Engineer: This site on an XRE family transcriptional regulator from Rhodospirillales mixes aromatic side chains, which favor burial, with acidic ones, which are costly to take out of water. A minibinder has to accommodate both.

The target sequence is: MTDRYIYHRDEFENDCIFFISEDLYEARTEKRLSLREVSYATGVPLEQIDLLECCPKEIDFRIIVKLLDFYQIRLNLGRDFFPDLPQDCLKKYFQP

The starting binder is: SVIEELAGKPITMFDAARVFEELMGVDKKDATAEDLPKMIEQLEKKLEEAKDDPNRRKAIAAAMIFAARLDKKKKRQARRRQ

In silico complex, binder last:
């Protein structure tokens, strides 16, 4: 019988916030959008968008949903993050 | 090992963090912005050493992506603080 990885609640929450923050940051920067442009388009205050991209201690999921809808992306919290070919994903992070 | 547990399975970012910690011998919260570029270089070498092991390569690649995201996060946080 294999041992399961036991996650302390605080560590799991911090990791989820980290992954959400990175997804939002990458969505914005990959589209070459400024914080101001996203704030104008979504009605979310600029400081809140910036804070969400910097791993805040607390999150407001309603704000996250507005940003996800604007970017046309979904959160990937641990079910299928690396479907089959991480090598293709490496090019995104590590330029040839 | 974590890599053996993951063989043939989808790898989540939570799994990538576990692989990173196992291969680098550190808790991810203790990895500093100064250390992460060096750790990424070490992971690149491990990836090359695993050229004949697709499962191991997949896990190492996932750990590299986790490390890259962690490095970017720490740089953003540092800029925001001052």
């Amino acid at each position: 019988m294999t041992d399961r990885y036991i996650y302390h609640r605080d560590e799991f929450e911090n990791d989820c916030i980290f992954f959400i923050s990175e997804d939002l940051y990458e969505a914005r920067t990959e589209k070459r959008l400024s914080l101001r442009e996203v704030s104008y388009a979504t009605g979310v205050p600029l400081e809140q968008i910036d804070l969400l991209e910097c791993c805040p201690k607390e999150i407001d999921f309603r704000i996250i949903v507005k940003l996800l809808d604007f970017y046309q992306i979904r959160l990937n919290l641990g079910r299928d993050f690396f479907p089959d070919l991480p090598q293709d994903c490496l090019k995104k992070y590590f330029q040839p | 090992s974590v890599i053996e547990e993951l063989a043939g399975k989808p790898i989540t970012m939570f799994d990538a963090a576990r692989v990173f910690e196992e291969l680098m011998g550190v808790d991810k919260k203790d990895a500093t912005a100064e250390d992460l570029p060096k750790m990424i270089e070490q992971l690149e070498k491990k990836l090359e050493e695993a050229k004949d092991d697709p499962n191991r390569r997949k896990a190492i690649a996932a750990a590299m992506i986790f490390a890259a995201r962690l490095d970017k996060k720490k740089k953003r946080q540092a800029r925001r603080r001052q």

How do they meet?

Analyst: Every structure and outcome here is a computed prediction, untested by experiment. The binder's fourth helix runs from target Leu90, Tyr93 and Phe94, past Phe18 and Glu22, to Cys54. Its second helix and the preceding loop lie against target Phe19 and Phe82. Each variant makes one substitution in the parent, the best binder so far.

Engineer: What does Lys72→Arg do in the fourth helix?

Analyst: It gives a predicted gain and becomes the parent. Lysine only grazes target Tyr93, whereas arginine forms salt bridges with Glu22 and Glu26 and rests against Tyr25. Its broad, charged guanidinium group probably suits this meeting of acids and an aromatic ring.

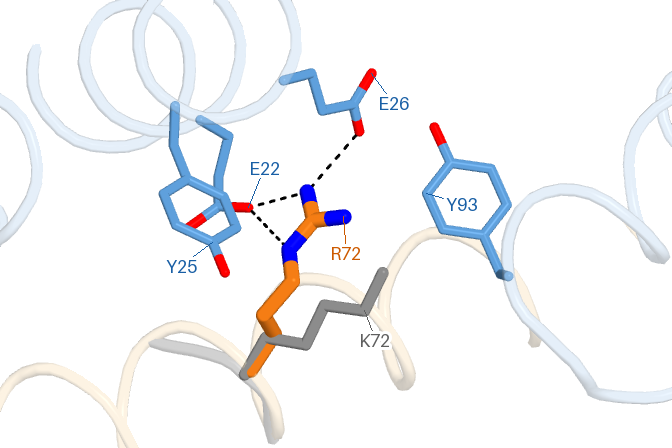
Lys72→Arg, with the old side chain in gray, the new one in orange, and target Glu22, Tyr25, Glu26 and Tyr93 in blue. Each close-up shows one of several predicted models, with close polar atoms joined by dashes; some don't hold up in repeat predictions, and the text doesn't count them.

Engineer: And Arg72→Pro?

Analyst: The predicted loss is large, and the binder can no longer be placed reliably. Proline cannot make arginine's salt bridges to target Glu22 and Glu26, and it probably disrupts the helix too.

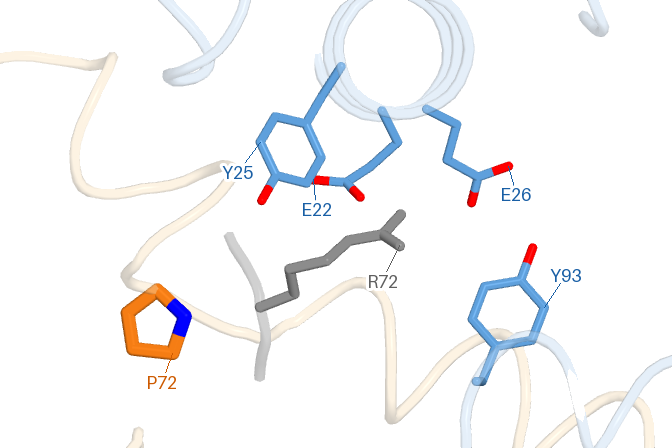
Arg72→Pro, overlaid on the parent's pose, near target Glu22, Tyr25, Glu26 and Tyr93.

Engineer: What about Lys73→Met, next door?

Analyst: A predicted gain, and it is carried forward. Lysine touches target Phe18 and Cys55; methionine keeps these and adds Glu22, Glu53 and Cys54. A flexible, uncharged chain may fill this space without the cost of burying a charge.

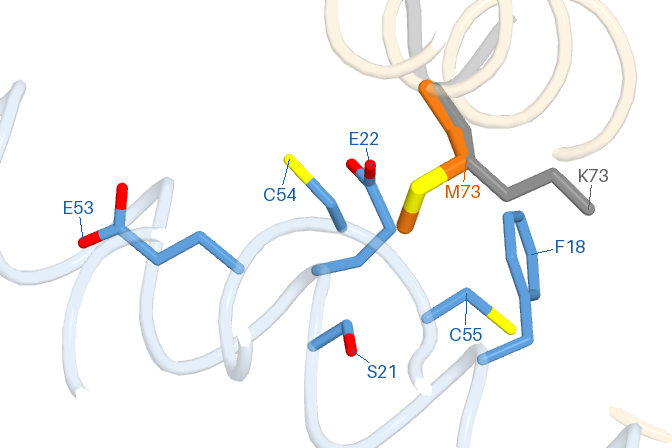
Lys73→Met among target Phe18, Ser21, Glu22, Glu53, Cys54 and Cys55.

Engineer: How does Pro10→Leu fare, in the loop before the second helix?

Analyst: It comes out about level, so the parent stays. Proline's contact with target Phe81 gives way to leucine's with Pro83, apparently an even trade of nonpolar surface.

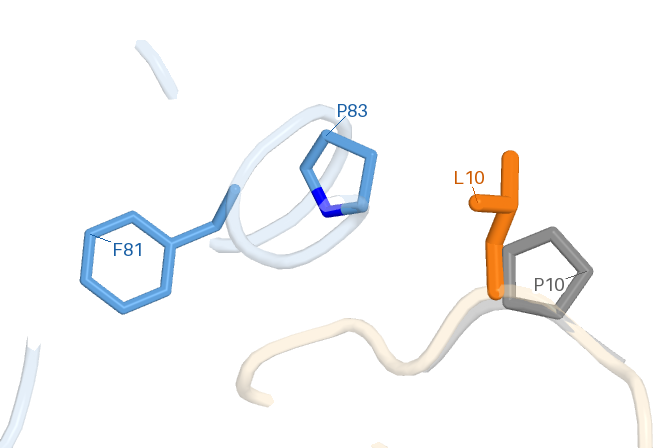
Pro10→Leu near target Phe81 and Pro83.

Engineer: And Ile40→Leu, in the third helix?

Analyst: Essentially no change, and isoleucine remains. Both isomers lean on target Phe94, so the placement of the branch seems unimportant.

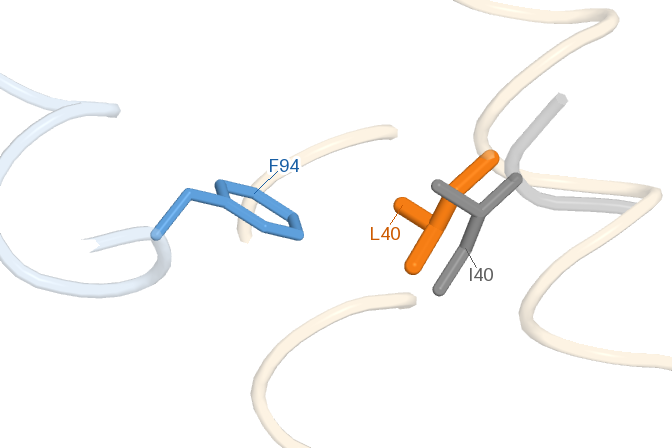
Ile40→Leu beside target Phe94.

Engineer: What happens with Phe66→Glu, in the fourth helix?

Analyst: It brings a large predicted loss. The binder's ring nestles against target Phe18 and Phe19, which glutamate scarcely reaches. The likely cost is lost aromatic packing, plus a charge placed beside a nonpolar patch.

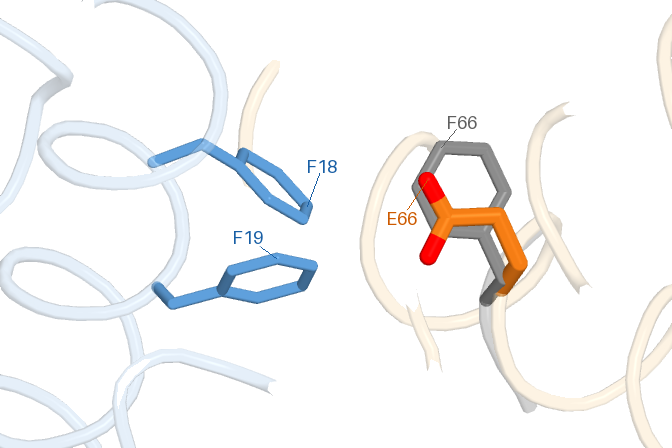
Phe66→Glu beside target Phe18 and Phe19.

Engineer: What of Met13→Phe, in the second helix?

Analyst: The outcome is neutral, and methionine stays. It touches target Phe19 and Phe82, while phenylalanine keeps only Phe19. An aromatic ring offers no evident advantage here.

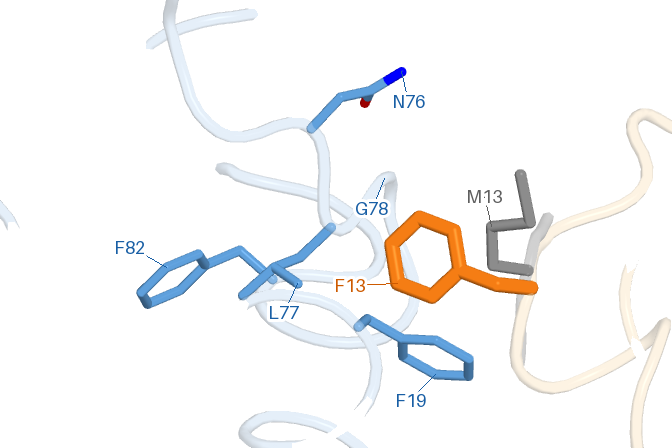
Met13→Phe near target Phe19, Asn76, Leu77, Gly78 and Phe82.

Engineer: And Ile40→Ser?

Analyst: Again there is little difference, and the parent stands. Serine gives up most of isoleucine's contact with target Phe94. Together with the leucine variant, this suggests that the contact contributes little.

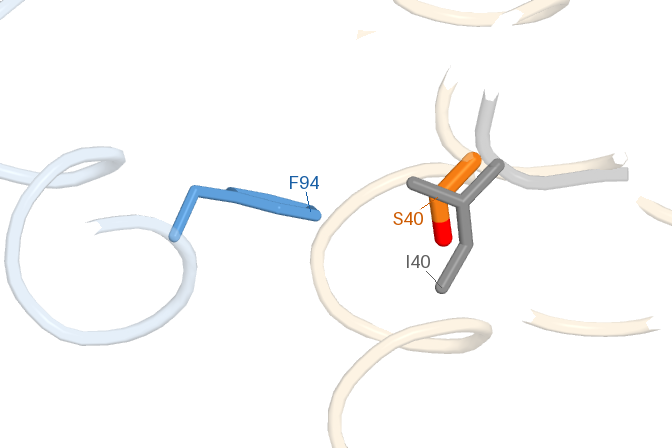
Ile40→Ser beside target Phe94.

Engineer: How about Arg69→Met, in the fourth helix?

Analyst: A large loss is predicted, with no dependable bound arrangement. In the parent, arginine lies against target Tyr93 and pairs with Glu22, Asp23 and Glu26. Methionine offers length without charge, which suggests that this acidic cluster needs a positive partner.

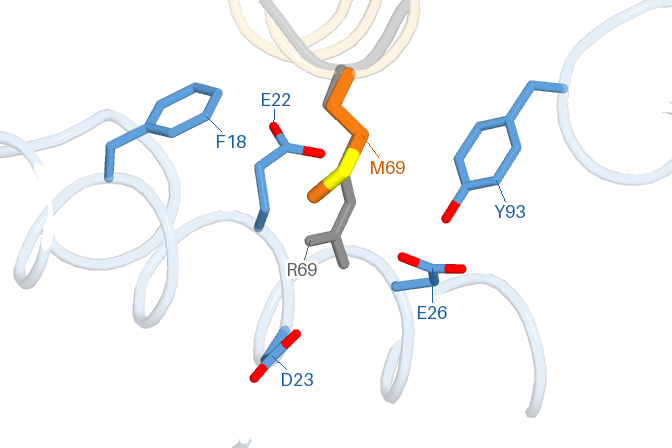
Arg69→Met, overlaid on the parent's pose, near target Phe18, Glu22, Asp23, Glu26 and Tyr93.

Engineer: What does Ala17→Lys do in the second helix?

Analyst: It yields a predicted gain, making this variant the parent. Alanine has no consistent contact with the target, but lysine reaches Glu11 and Asp15 and forms salt bridges with them. Binder Lys28 loses its own bridge to Glu11, a cost the new pairings apparently outweigh.

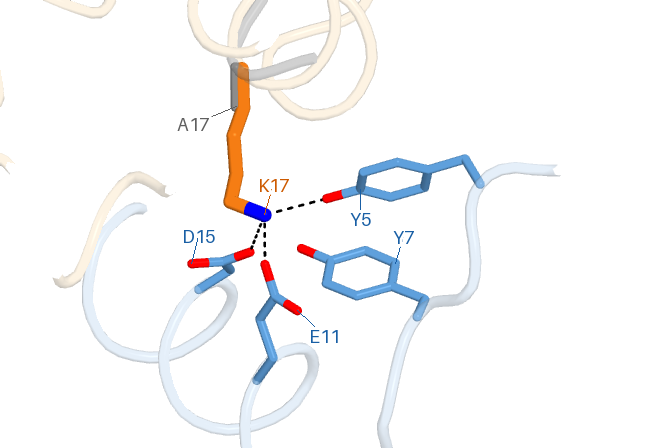
Ala17→Lys near target Tyr5, Tyr7, Glu11 and Asp15.

Engineer: And Arg69→Lys?

Analyst: This is a predicted gain, and the parent now carries it. Arginine bridges to target Asp23 and Glu26 and hydrogen-bonds to Tyr93. Lysine bridges to Glu22 and Glu26, and still rests on Tyr93 without the hydrogen bond. Unlike methionine it preserves the charge, and its smaller tip may fit more easily, though the contacts do not settle why it beats arginine.

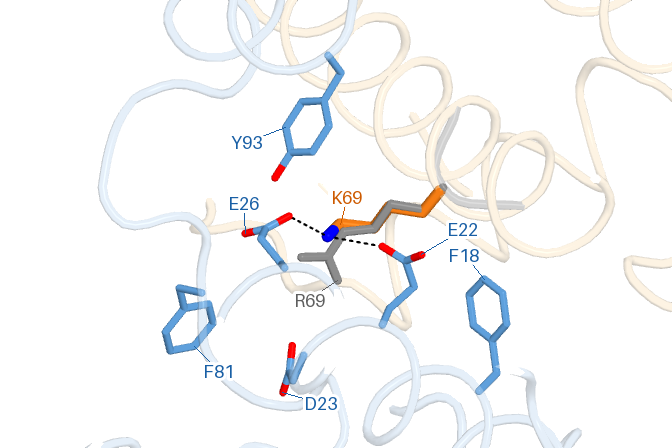
Arg69→Lys near target Phe18, Glu22, Asp23, Glu26 and Tyr93.

Engineer: Further along that helix, what about Arg76→Leu?

Analyst: The result is a large predicted loss. Leucine retains the contact with target Tyr25 but loses the salt bridge to Glu22 and the hydrogen bond to the Glu53 backbone. Arginine's polar end therefore seems to supply much of its value.

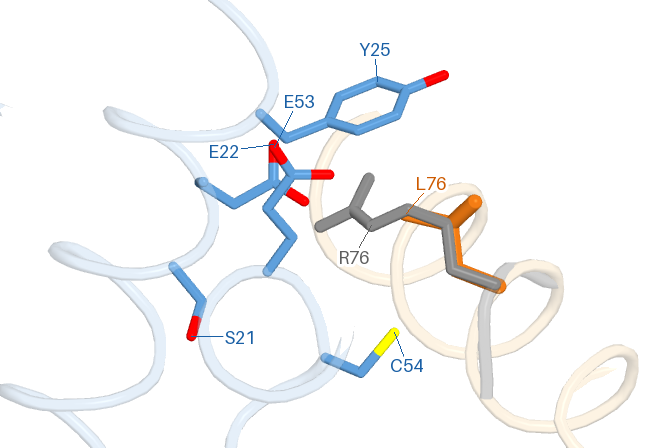
Arg76→Leu near target Ser21, Glu22, Tyr25, Glu53 and Cys54.

Engineer: And Ala68→Asp, in the same helix?

Analyst: That is a predicted loss. Alanine tucks against target Tyr93 and Phe94, while aspartate finds no lasting partner. The binder shifts, and its Ile11 loses a backbone hydrogen bond to target Phe82. A carboxylate probably sits poorly against these rings.

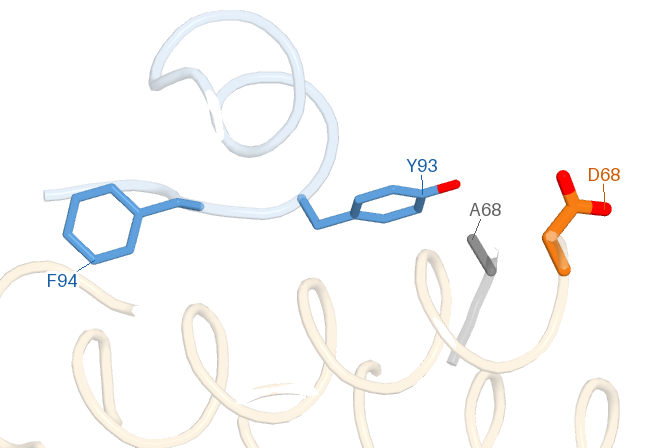
Ala68→Asp beside target Tyr93 and Phe94.

Engineer: What does Met73→Lys do in the current parent?

Analyst: Restoring the starting residue causes a large predicted loss. Lysine still meets target Phe18 and Cys55 but gives up Ser21, Glu53 and Cys54. Binder Lys28 also loses its links to target Asn14 and Asp15. Despite the nearby acids, position 73 appears to favor packing over positive charge.

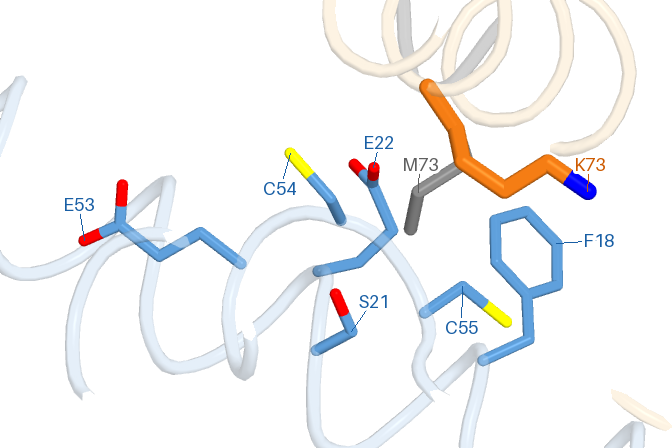
Met73→Lys among target Phe18, Ser21, Glu22, Glu53, Cys54 and Cys55.

Engineer: How does Lys17→Arg compare?

Analyst: It comes out as a predicted loss. Both residues form salt bridges with target Glu11 and Asp15, so the local contacts do not explain it. Nearby, binder Met13 loses its backbone hydrogen bond to target Gly78, which may mean the bulkier group unsettles the second helix.

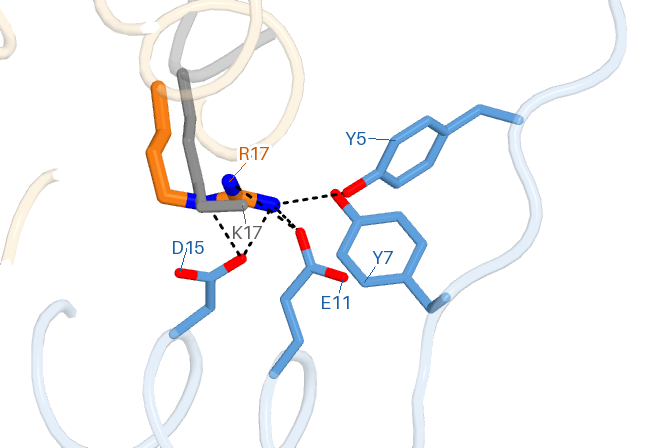
Lys17→Arg near target Tyr5, Tyr7, Glu11 and Asp15.

Engineer: And Met73→Ala?

Analyst: A large predicted loss follows. Alanine reaches only target Phe18, forfeiting methionine's contacts with Ser21, Glu53, Cys54 and Cys55. Set beside the lysine variants, this implies that being uncharged is not enough: the side chain also has to fill the space.

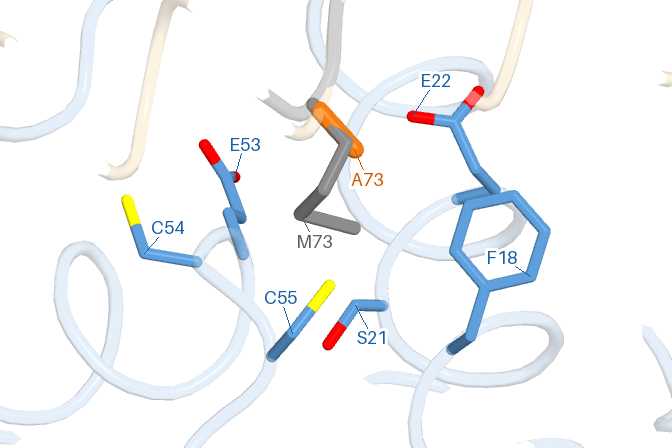
Met73→Ala among target Phe18, Ser21, Glu22, Glu53, Cys54 and Cys55.

Engineer: What about Ala68→Glu?

Analyst: Like aspartate, it gives a predicted loss. Alanine's contacts with target Tyr93 and Phe94 disappear, and nothing stable replaces them. Both acids are larger than alanine as well as charged, so either property could be responsible.

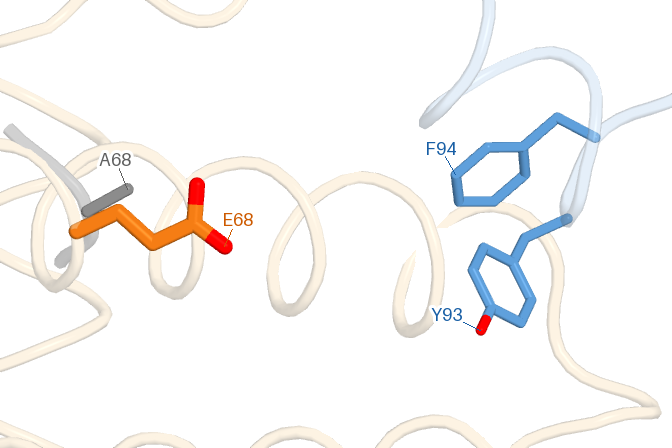
Ala68→Glu beside target Tyr93 and Phe94.

Engineer: How does Gln77→Ile fare, toward the end of the fourth helix?

Analyst: The prediction is a loss. Isoleucine still touches target Cys54 but cannot reproduce glutamine's hydrogen bond to that residue's backbone. The missing amide is the likely reason.

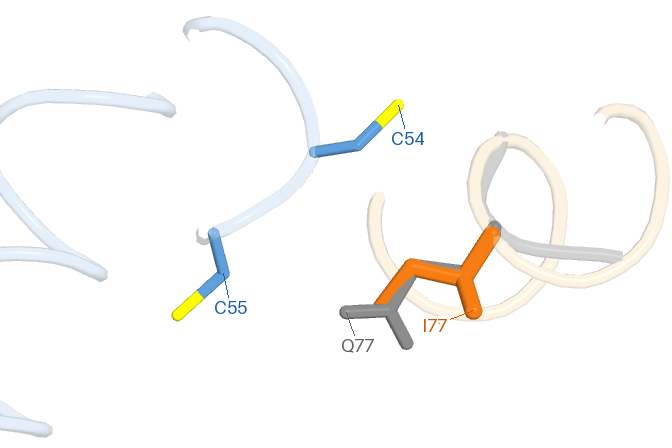
Gln77→Ile beside target Cys54 and Cys55.

Engineer: And Met64→Tyr, earlier in that helix?

Analyst: It shows a predicted loss. Either side chain lies against target Leu90 and Phe94, leaving the cause unclear. The rigid ring may alter how the binder sits, since binder Thr12 changes partners and Met13 loses its backbone hydrogen bond to target Gly78.

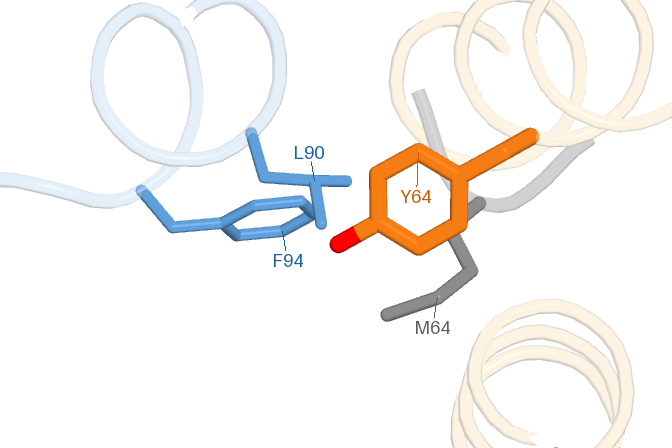
Met64→Tyr beside target Leu90 and Phe94.

Engineer: Which variant ranks highest overall?

Analyst: The one combining Ala17→Lys, Arg69→Lys, Lys72→Arg and Lys73→Met. It shows a large predicted gain over the start, with a confidently modelled interface.

Its sequence is: SVIEELAGKPITMFDAKRVFEELMGVDKKDATAEDLPKMIEQLEKKLEEAKDDPNRRKAIAAAMIFAAKLDRMKKRQARRRQ

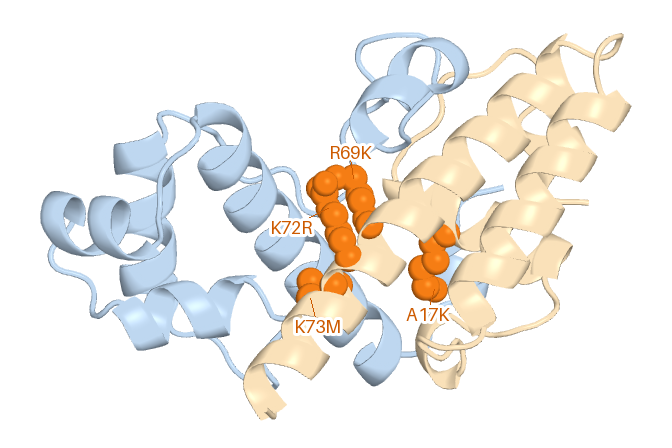
The whole final complex, with the target in pale blue, the binder in pale orange, and side chains that differ from the start as orange spheres.

Engineer: So what does this target want from a binder?

Analyst: The predictions favor positive side chains that reach its acids: binder Lys17 for target Glu11 and Asp15, Lys69 and Arg72 for Glu22 and Glu26, and Arg76 for Glu22. Lysine and arginine are not interchangeable, with lysine preferred at 17 and 69 and arginine at 72.

Among those charges, they favor well-fitted nonpolar residues: binder Phe66 against target Phe18 and Phe19, a long Met73 between Phe18 and Cys55, a small Ala68 against Tyr93 and Phe94, and a flexible Met64 over Leu90. Binder Gln77 adds a hydrogen bond to the target's backbone, while positions 10, 13 and 40 tolerate the substitutions tried.

They disfavor acids at binder positions 66 and 68, proline at 72, lysine or alanine at 73, tyrosine at 64, and nonpolar replacements for the polar ends of 69, 76 and 77.